Side-chain edits to a minibinder against a DinB superfamily protein

The binder covers a helical surface of the DinB superfamily protein from Pirellula sp. SH-Sr6A, where nonpolar and aromatic side chains lie among charged and polar ones. All structures and outcomes described here are computed predictions, and none comes from an experiment.

Target sequence, possibly one domain of the protein: MSNNRRDVSGIRMCLNHSQSGIEEGLVELEQDFRIWFEHPHQRPYWSKLMEHLVSFRWVLDQHFTRVAGEGYLEHVACQRPGLYSDLRDIECWQWRLIDRLDSIIHDVQTFDSQRDEIADIEDEFRRLHGEILDEESQERLLVERGLA

Starting binder, 69 residues: MTPVEIARELVERAKATTDFDVLEELKNAMLAVVADVLINGGGDSAETIKELFELMGELNREIQKKEAQ

Predicted starting complex, target first:
């Protein structure tokens, strides 16, 4: 293990890059949900939302794979063993976020023409959006604690 | 049939039709295949999932080509 400080600084940059892709996807989906709510009977908007949801699901999954497991945060936790508990909590949180996204995808797939249902799904996505940003902040905090 | 074999069949069917109602059904079937693998397919390889997204892109391009005609 040579150059541990430099390795952690590189991890910070890679984490930020990966998180940027997540944030771009979240913004895109907020727009997709708004358009679908405004035009609930126009199938192309539903199809576009679904396409972006499944794409985002993959992007988010790949991000968590890079970050946890044998990824970025594991490398940091190896440097400071007191961080393993925090990494474990982040991993559990990541699984819950994926489960919530999968529930939203299911609800969009099975949508049955009720406009009030669209607003409920959009509200759940908006809450998920905020929680994903909170989880990303904890990823960055763990890296910074590893640098300290 | 594997998810990739199903997805390839959807692309081939899209190539064979100019009926936009059928094309819409094929797009929705592709989305269902991809969603199912992502949500329920637990152990599928990254390579398999990347191939599914490539096939979905190919389907989209085929639909766009027919809309331009």
């Amino acid at each position: 293990m040579s150059n541990n400080r430099r390795d952690v600084s590189g991890i910070r940059m890679c984490l930020n890059h990966s998180q940027s892709g997540i944030e771009e996807g979240l913004v895109e989906l907020e727009q997709d949900f708004r358009i679908w709510f405004e035009h609930p009977h126009q199938r192309p908007y539903w199809s576009k939302l679904m396409e972006h949801l499944v794409s985002f699901r993959w992007v988010l999954d790949q991000h968590f794979t890079r970050v946890a497991g044998e990824g970025y945060l594991e490398h940091v936790a190896c440097q400071r063993p007191g961080l393993y508990s925090d990494l474990r909590d982040i991993e559990c949180w990541q699984w819950r976020l994926i489960d919530r996204l999968d529930s939203i995808i299911h609800d969009v797939q099975t949508f049955d023409s009720q406009r009030d249902e669209i607003a409920d799904i959009e509200d759940e996505f908006r809450r998920l959006h905020g929680e994903i940003l909170d989880e990303e902040s904890q990823e960055r905090l763990l890296v910074e604690r590893g640098l300290a | 049939m594997t998810p990739v074999e199903i997805a390839r069949e959807l692309v081939e069917r899209a190539k064979a039709t100019t009926d936009f109602d059928v094309l819409e059904e094929l797009k929705n079937a592709m989305l269902a295949v991809v969603a199912d693998v992502l949500i329920n397919g637990g152990g599928d390889s990254a390579e398999t999932i990347k191939e599914l997204f490539e096939l979905m892109g190919e389907l989209n391009r085929e639909i766009q080509k027919k809309e331009a005609q």

Along the binder's second helix, E24 and K27 form salt bridges with target R43 and E51 respectively, and N28 hydrogen-bonds to target S47. Binder L31, V34 and L38 cover target M50, E51, V54, R57 and W58, while binder I39 reaches target D102 and I105. On the third helix, A46, I49 and F53 gather around target W58, and N60 hydrogen-bonds to target E51.

Every edit is made to the binder. Each step is built on and compared with the reference, the best design up to that point.

Step 1. N28Q/M56F gives a large predicted loss. Q28 keeps the hydrogen bond to target S47, and F56 rests on target V54, which the methionine only grazed. Binder I39 gains target H106, but E24 loses target R43 and L38 loses target V54. The larger side chains may shift the binder's seating, though their effects cannot be separated.

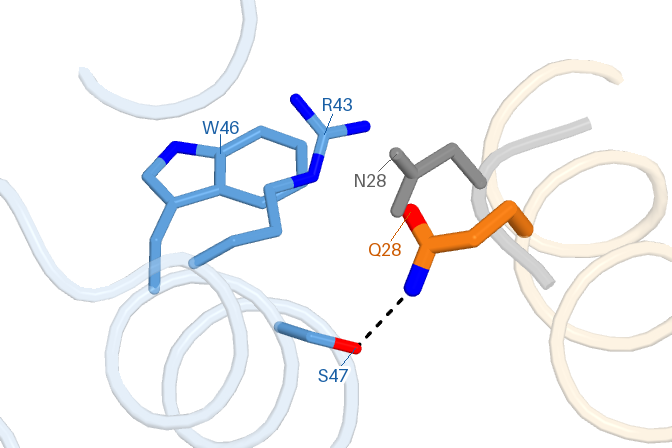
N28Q beside target R43, W46 and S47, with the old side chain in gray, the new one in orange and target residues in blue. Each close-up shows one of several predicted models, with close polar atoms joined by dashes; the description keeps to bonds found in a majority of the models.

Step 2. N28D leaves predicted affinity about level. The hydrogen bond to target S47 gives way to a salt bridge with target R43, plausibly an even exchange of polar interactions. The starting design remains the reference.

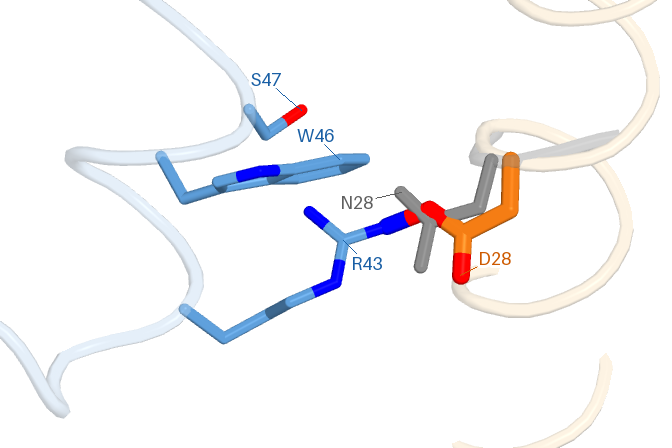
N28D with target R43, W46 and S47.

Step 3. With F53W, predicted affinity falls sharply. Tryptophan meets the same target residues as phenylalanine, V54, S55 and W58, yet binder L38 and A46 come away from target W58 and the salt bridge from binder E24 to target R43 breaks. Binder I39 and M56 pick up contacts without making good the loss. The larger ring probably crowds its neighbours out of place.

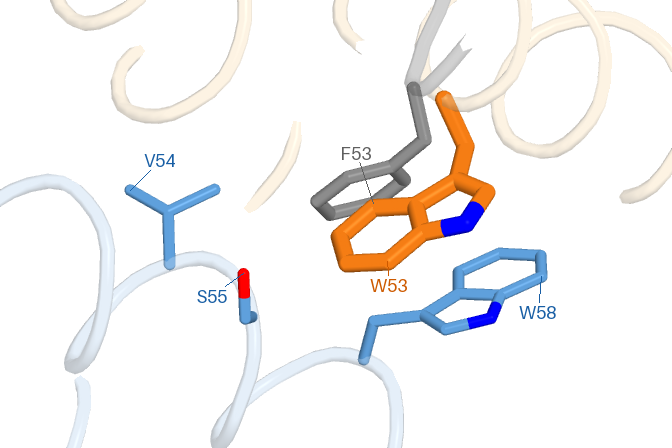
F53W with target V54, S55 and W58.

Step 4. I49L/F53L underperforms in silico by a wide margin. Both leucines touch target W58, but position 53 no longer reaches target V54 or S55. Binder K50 and M56 gain contacts, while E24 leaves target R43 and L38 loses its backbone hydrogen bond to target R57. Leucine may underfill the space of the flat ring, although I49L could also contribute.

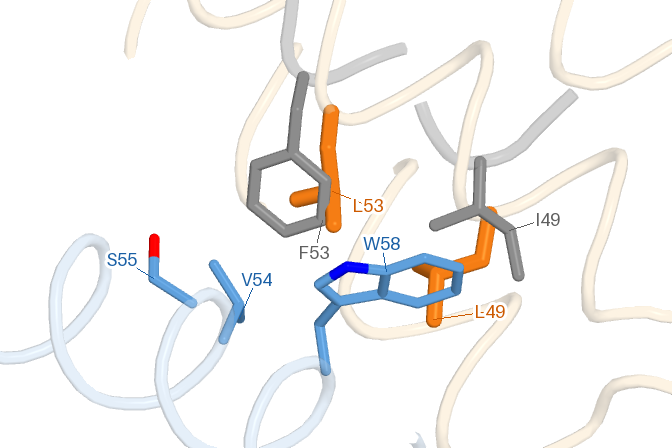
F53L and I49L with target V54, S55 and W58.

Step 5. M56L brings a predicted gain and becomes the reference. Methionine brushed target E51, V54 and S55, whereas leucine brushes only E51, and binder A46 loosens from target W58. The contacts do not explain the gain. One possibility is that a shorter, less flexible side chain fits more easily at this edge.

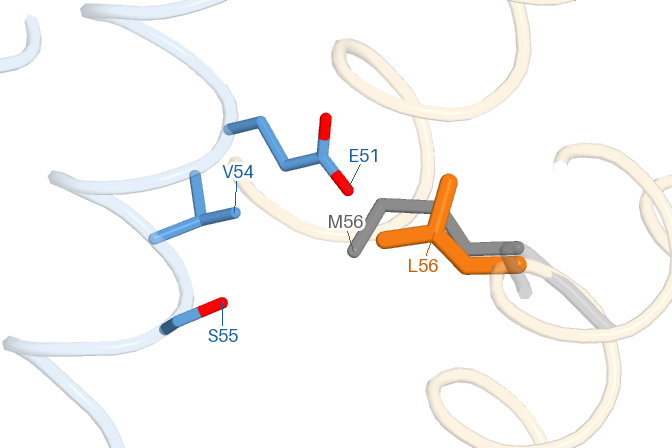
M56L with target E51, V54 and S55.

Step 6. V34I/A46N outperforms the reference in silico, and both edits are carried forward. Isoleucine brings an extra carbon to the contact that valine made with target V54. Asparagine lies against target W58, which alanine now scarcely reached. Fuller coverage of these nonpolar side chains is a reasonable explanation, but neither edit can be credited alone.

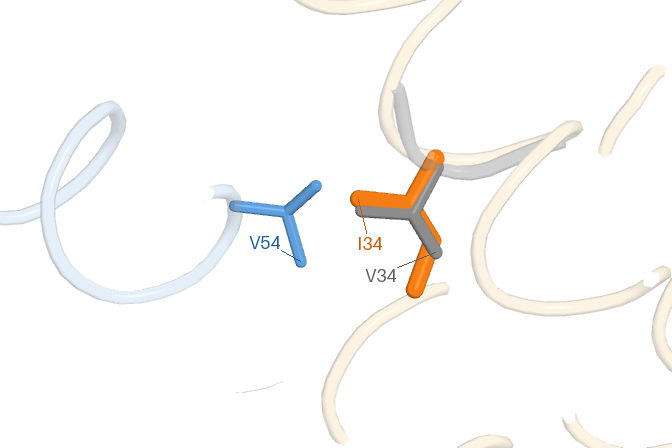
V34I with target V54.

Step 7. For K27I/K50A the result is a predicted loss. Isoleucine cannot sustain the salt bridge from position 27 to target E51, and alanine gives up the faint contact of K50 with target W58. A regained salt bridge between binder E24 and target R43 does not compensate. The missing charge at 27 is the likelier cause, as K50 had little contact to lose.

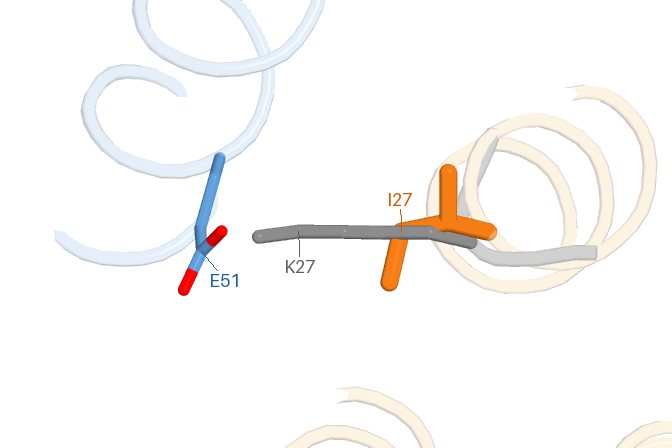
K27I with target E51.

Step 8. Predicted affinity rises with E25D/K50E, and this design becomes the reference. E25 had no stable partner on the target, whereas the shorter aspartate forms a salt bridge with target R43. E50, like the lysine before it, only skims target W58. The new charge pair is the visible explanation, though the charge reversal at 50 may also matter.

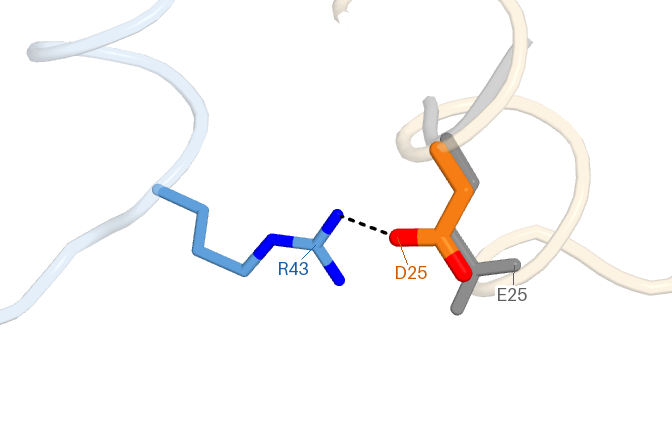
E25D with target R43.

Step 9. E24F/N46M makes no appreciable difference in silico, and neither edit is kept. E24, which in this reference lies against target R43 and hydrogen-bonds to target S47, becomes a ring resting on target P44 and S47. M46 stays on target W58. Binder D21 engages target R43 through a salt bridge and a backbone hydrogen bond, perhaps making up for the lost glutamate.

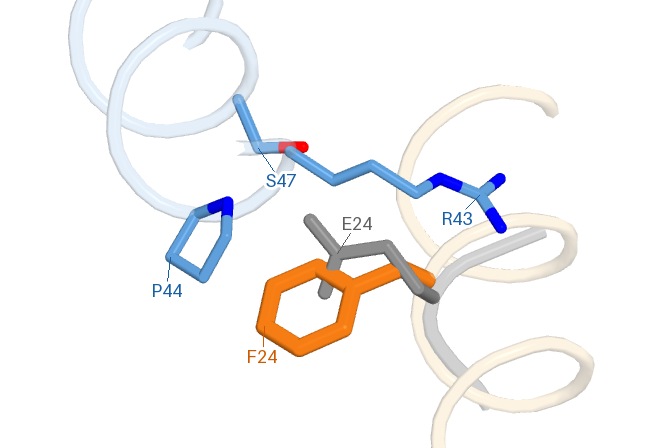
E24F with target R43, P44 and S47.

Step 10. After N46V, predicted affinity is essentially unchanged, so asparagine stays. Valine lies against target W58 just as asparagine does, suggesting that this contact does not depend on the amide group.

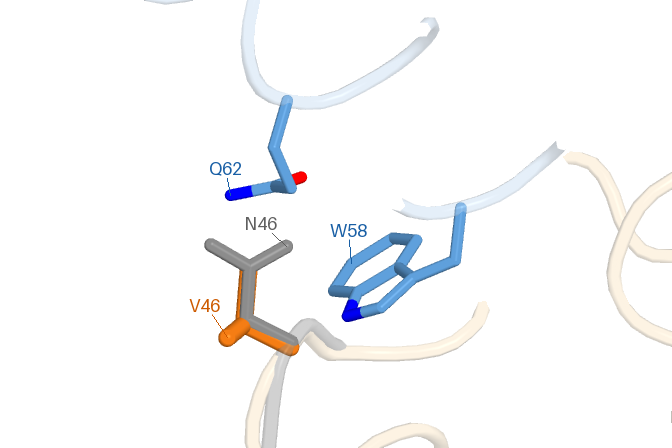
N46V with target W58 and Q62.

Step 11. Predicted affinity falls with N46T/L56F. Threonine preserves the contact with target W58. Phenylalanine presses on target E51, which leucine hardly touched, and binder N60 loses its hydrogen bond to that glutamate. Since the similarly shaped valine is tolerated at 46, suspicion falls on the ring at 56, which also features in the predicted loss of step 1.

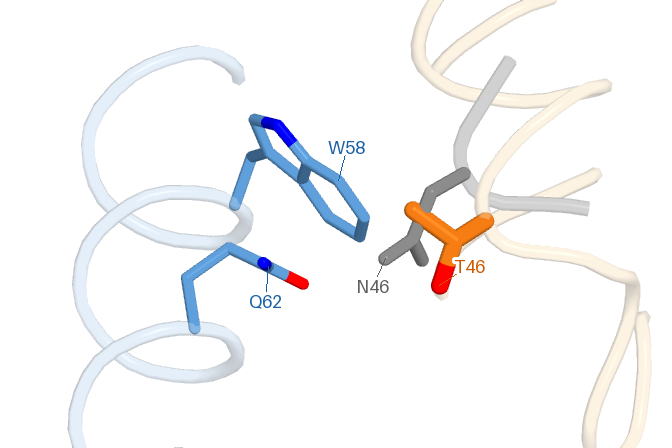
N46T with target W58 and Q62.

Step 12. L38F performs on a par with the reference in silico and is not adopted. The ring covers target V54, R57 and W58 as leucine did, but the backbone hydrogen bond to R57 disappears. Binder E24 trades its hydrogen bond with target S47 for a salt bridge with target R43, and binder I39 reaches target H106. These changes appear to cancel.

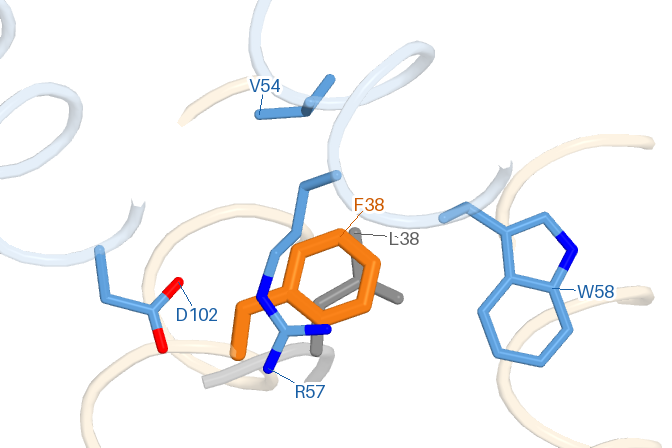
L38F with target V54, R57, W58 and D102.

Step 13. D21T/K27A underperforms in silico. Threonine gives up a marginal contact with target R43, alanine abolishes the salt bridge to target E51, and binder E24 loses its hydrogen bond to target S47. As in step 7, removing K27 accompanies a predicted loss, which strengthens the case for this lysine without isolating it.

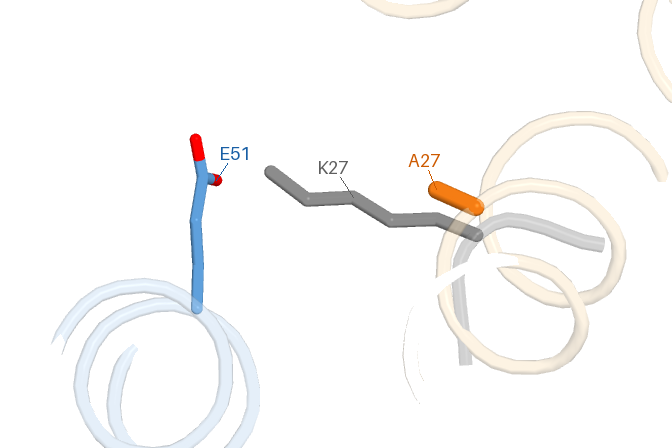
K27A with target E51.

Step 14. A large predicted loss follows L31E/F53M. The complex can no longer be modelled with confidence, so no new contacts can be assigned. L31 lay against target M50 and E51, where a glutamate would be expected to bring charge onto a nonpolar side chain and close to another acid. Methionine meanwhile removes the ring that spanned target V54, S55 and W58. Either edit could be responsible, or both.

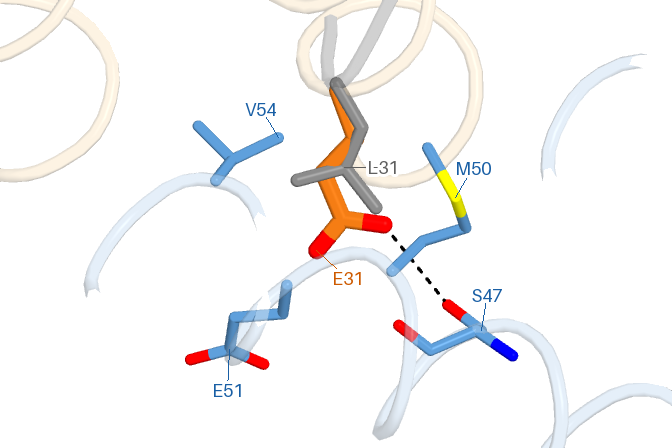
L31E with target S47, M50, E51 and V54.

Step 15. N28D/N46D holds predicted affinity roughly steady, and the reference stands. D28 retains the asparagine's contacts with target W46 and S47 and adds a salt bridge to target R43, while D46 remains on target W58. Binder E24 swaps its hydrogen bond to target S47 for a backbone one with R43. With binder D25 already paired to that arginine, another acid may have little to add.

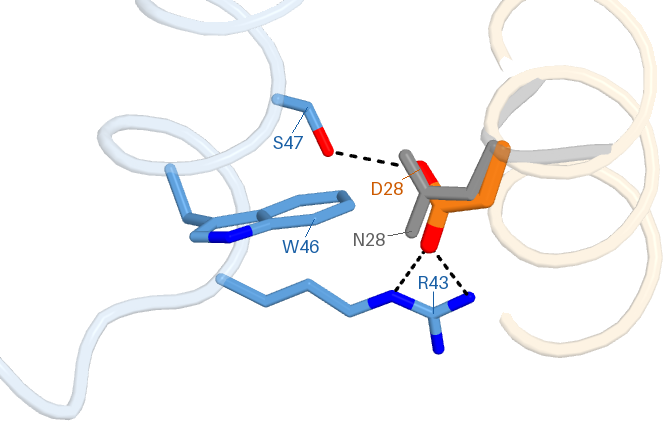
N28D with target R43, W46 and S47.

Step 16. E24V yields neither a predicted gain nor a loss and is set aside. Valine still leans on target R43 but cannot hydrogen-bond to target S47 through its side chain. The carboxylate at 24 therefore seems dispensable in this reference, in agreement with step 9.

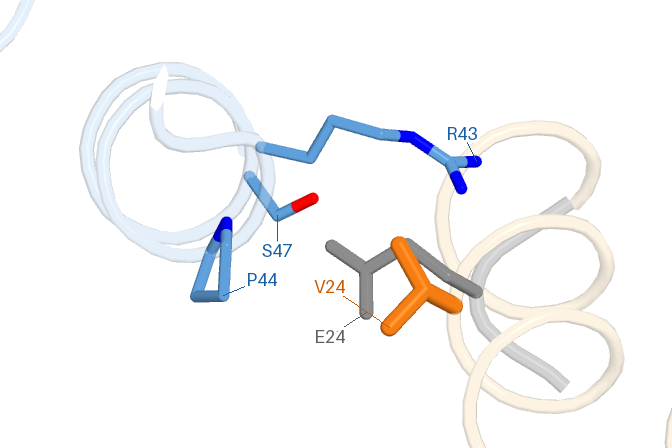
E24V with target R43, P44 and S47.

Step 17. With I49V, predicted affinity stays about the same, and isoleucine is retained. Valine is a carbon smaller but still reaches target W58, so the extra carbon apparently contributes little.

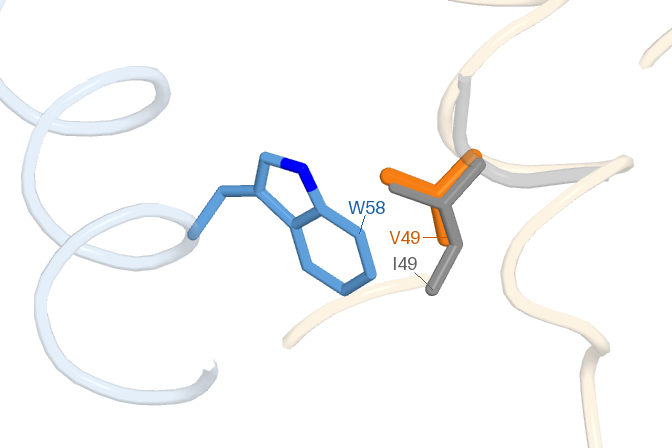
I49V with target W58.

The best design is the reference established in step 8, carrying E25D/V34I/A46N/K50E/M56L. It shows a large predicted gain over the starting binder, and its interface is modelled with confidence.

Final binder: MTPVEIARELVERAKATTDFDVLEDLKNAMLAVIADVLINGGGDSNETIEELFELLGELNREIQKKEAQ

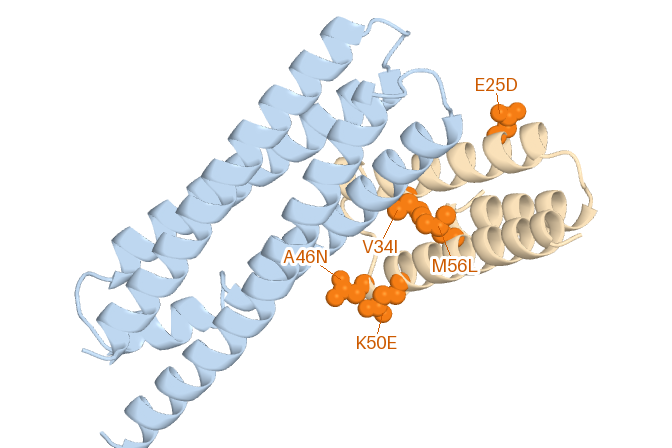
The whole final complex, with the target in pale blue, the binder in pale orange and the side chains that differ from the start as orange spheres.

The predictions favor a closely fitted nonpolar core over target M50, V54 and W58, supplied by binder L31, I34, L38, I49 and F53. Phenylalanine is the preferred residue at 53: tryptophan alone gives a large predicted loss, as do leucine and methionine alongside other edits. Position 31 is best left nonpolar, although the evidence comes from a paired edit. There is more latitude at 38, which accepts phenylalanine, at 49, which accepts valine, and at 46, where polar and nonpolar side chains can both rest on target W58.

Around this core, the predictions favor complementary charge, with a lysine at binder position 27 for target E51 and an aspartate at 25 for target R43, though neither was tested by a single edit. Position 28 takes asparagine or aspartate near target S47, and position 24 tolerates nonpolar replacements. Leucine is favored over methionine at 56. Binder I39, against target D102 and I105, and binder N60, bonded to target E51, complete the interface but were never varied. The changes to avoid, on these predictions, are replacing F53, introducing an acid at 31, removing the positive charge at 27 and placing an aromatic ring at 56.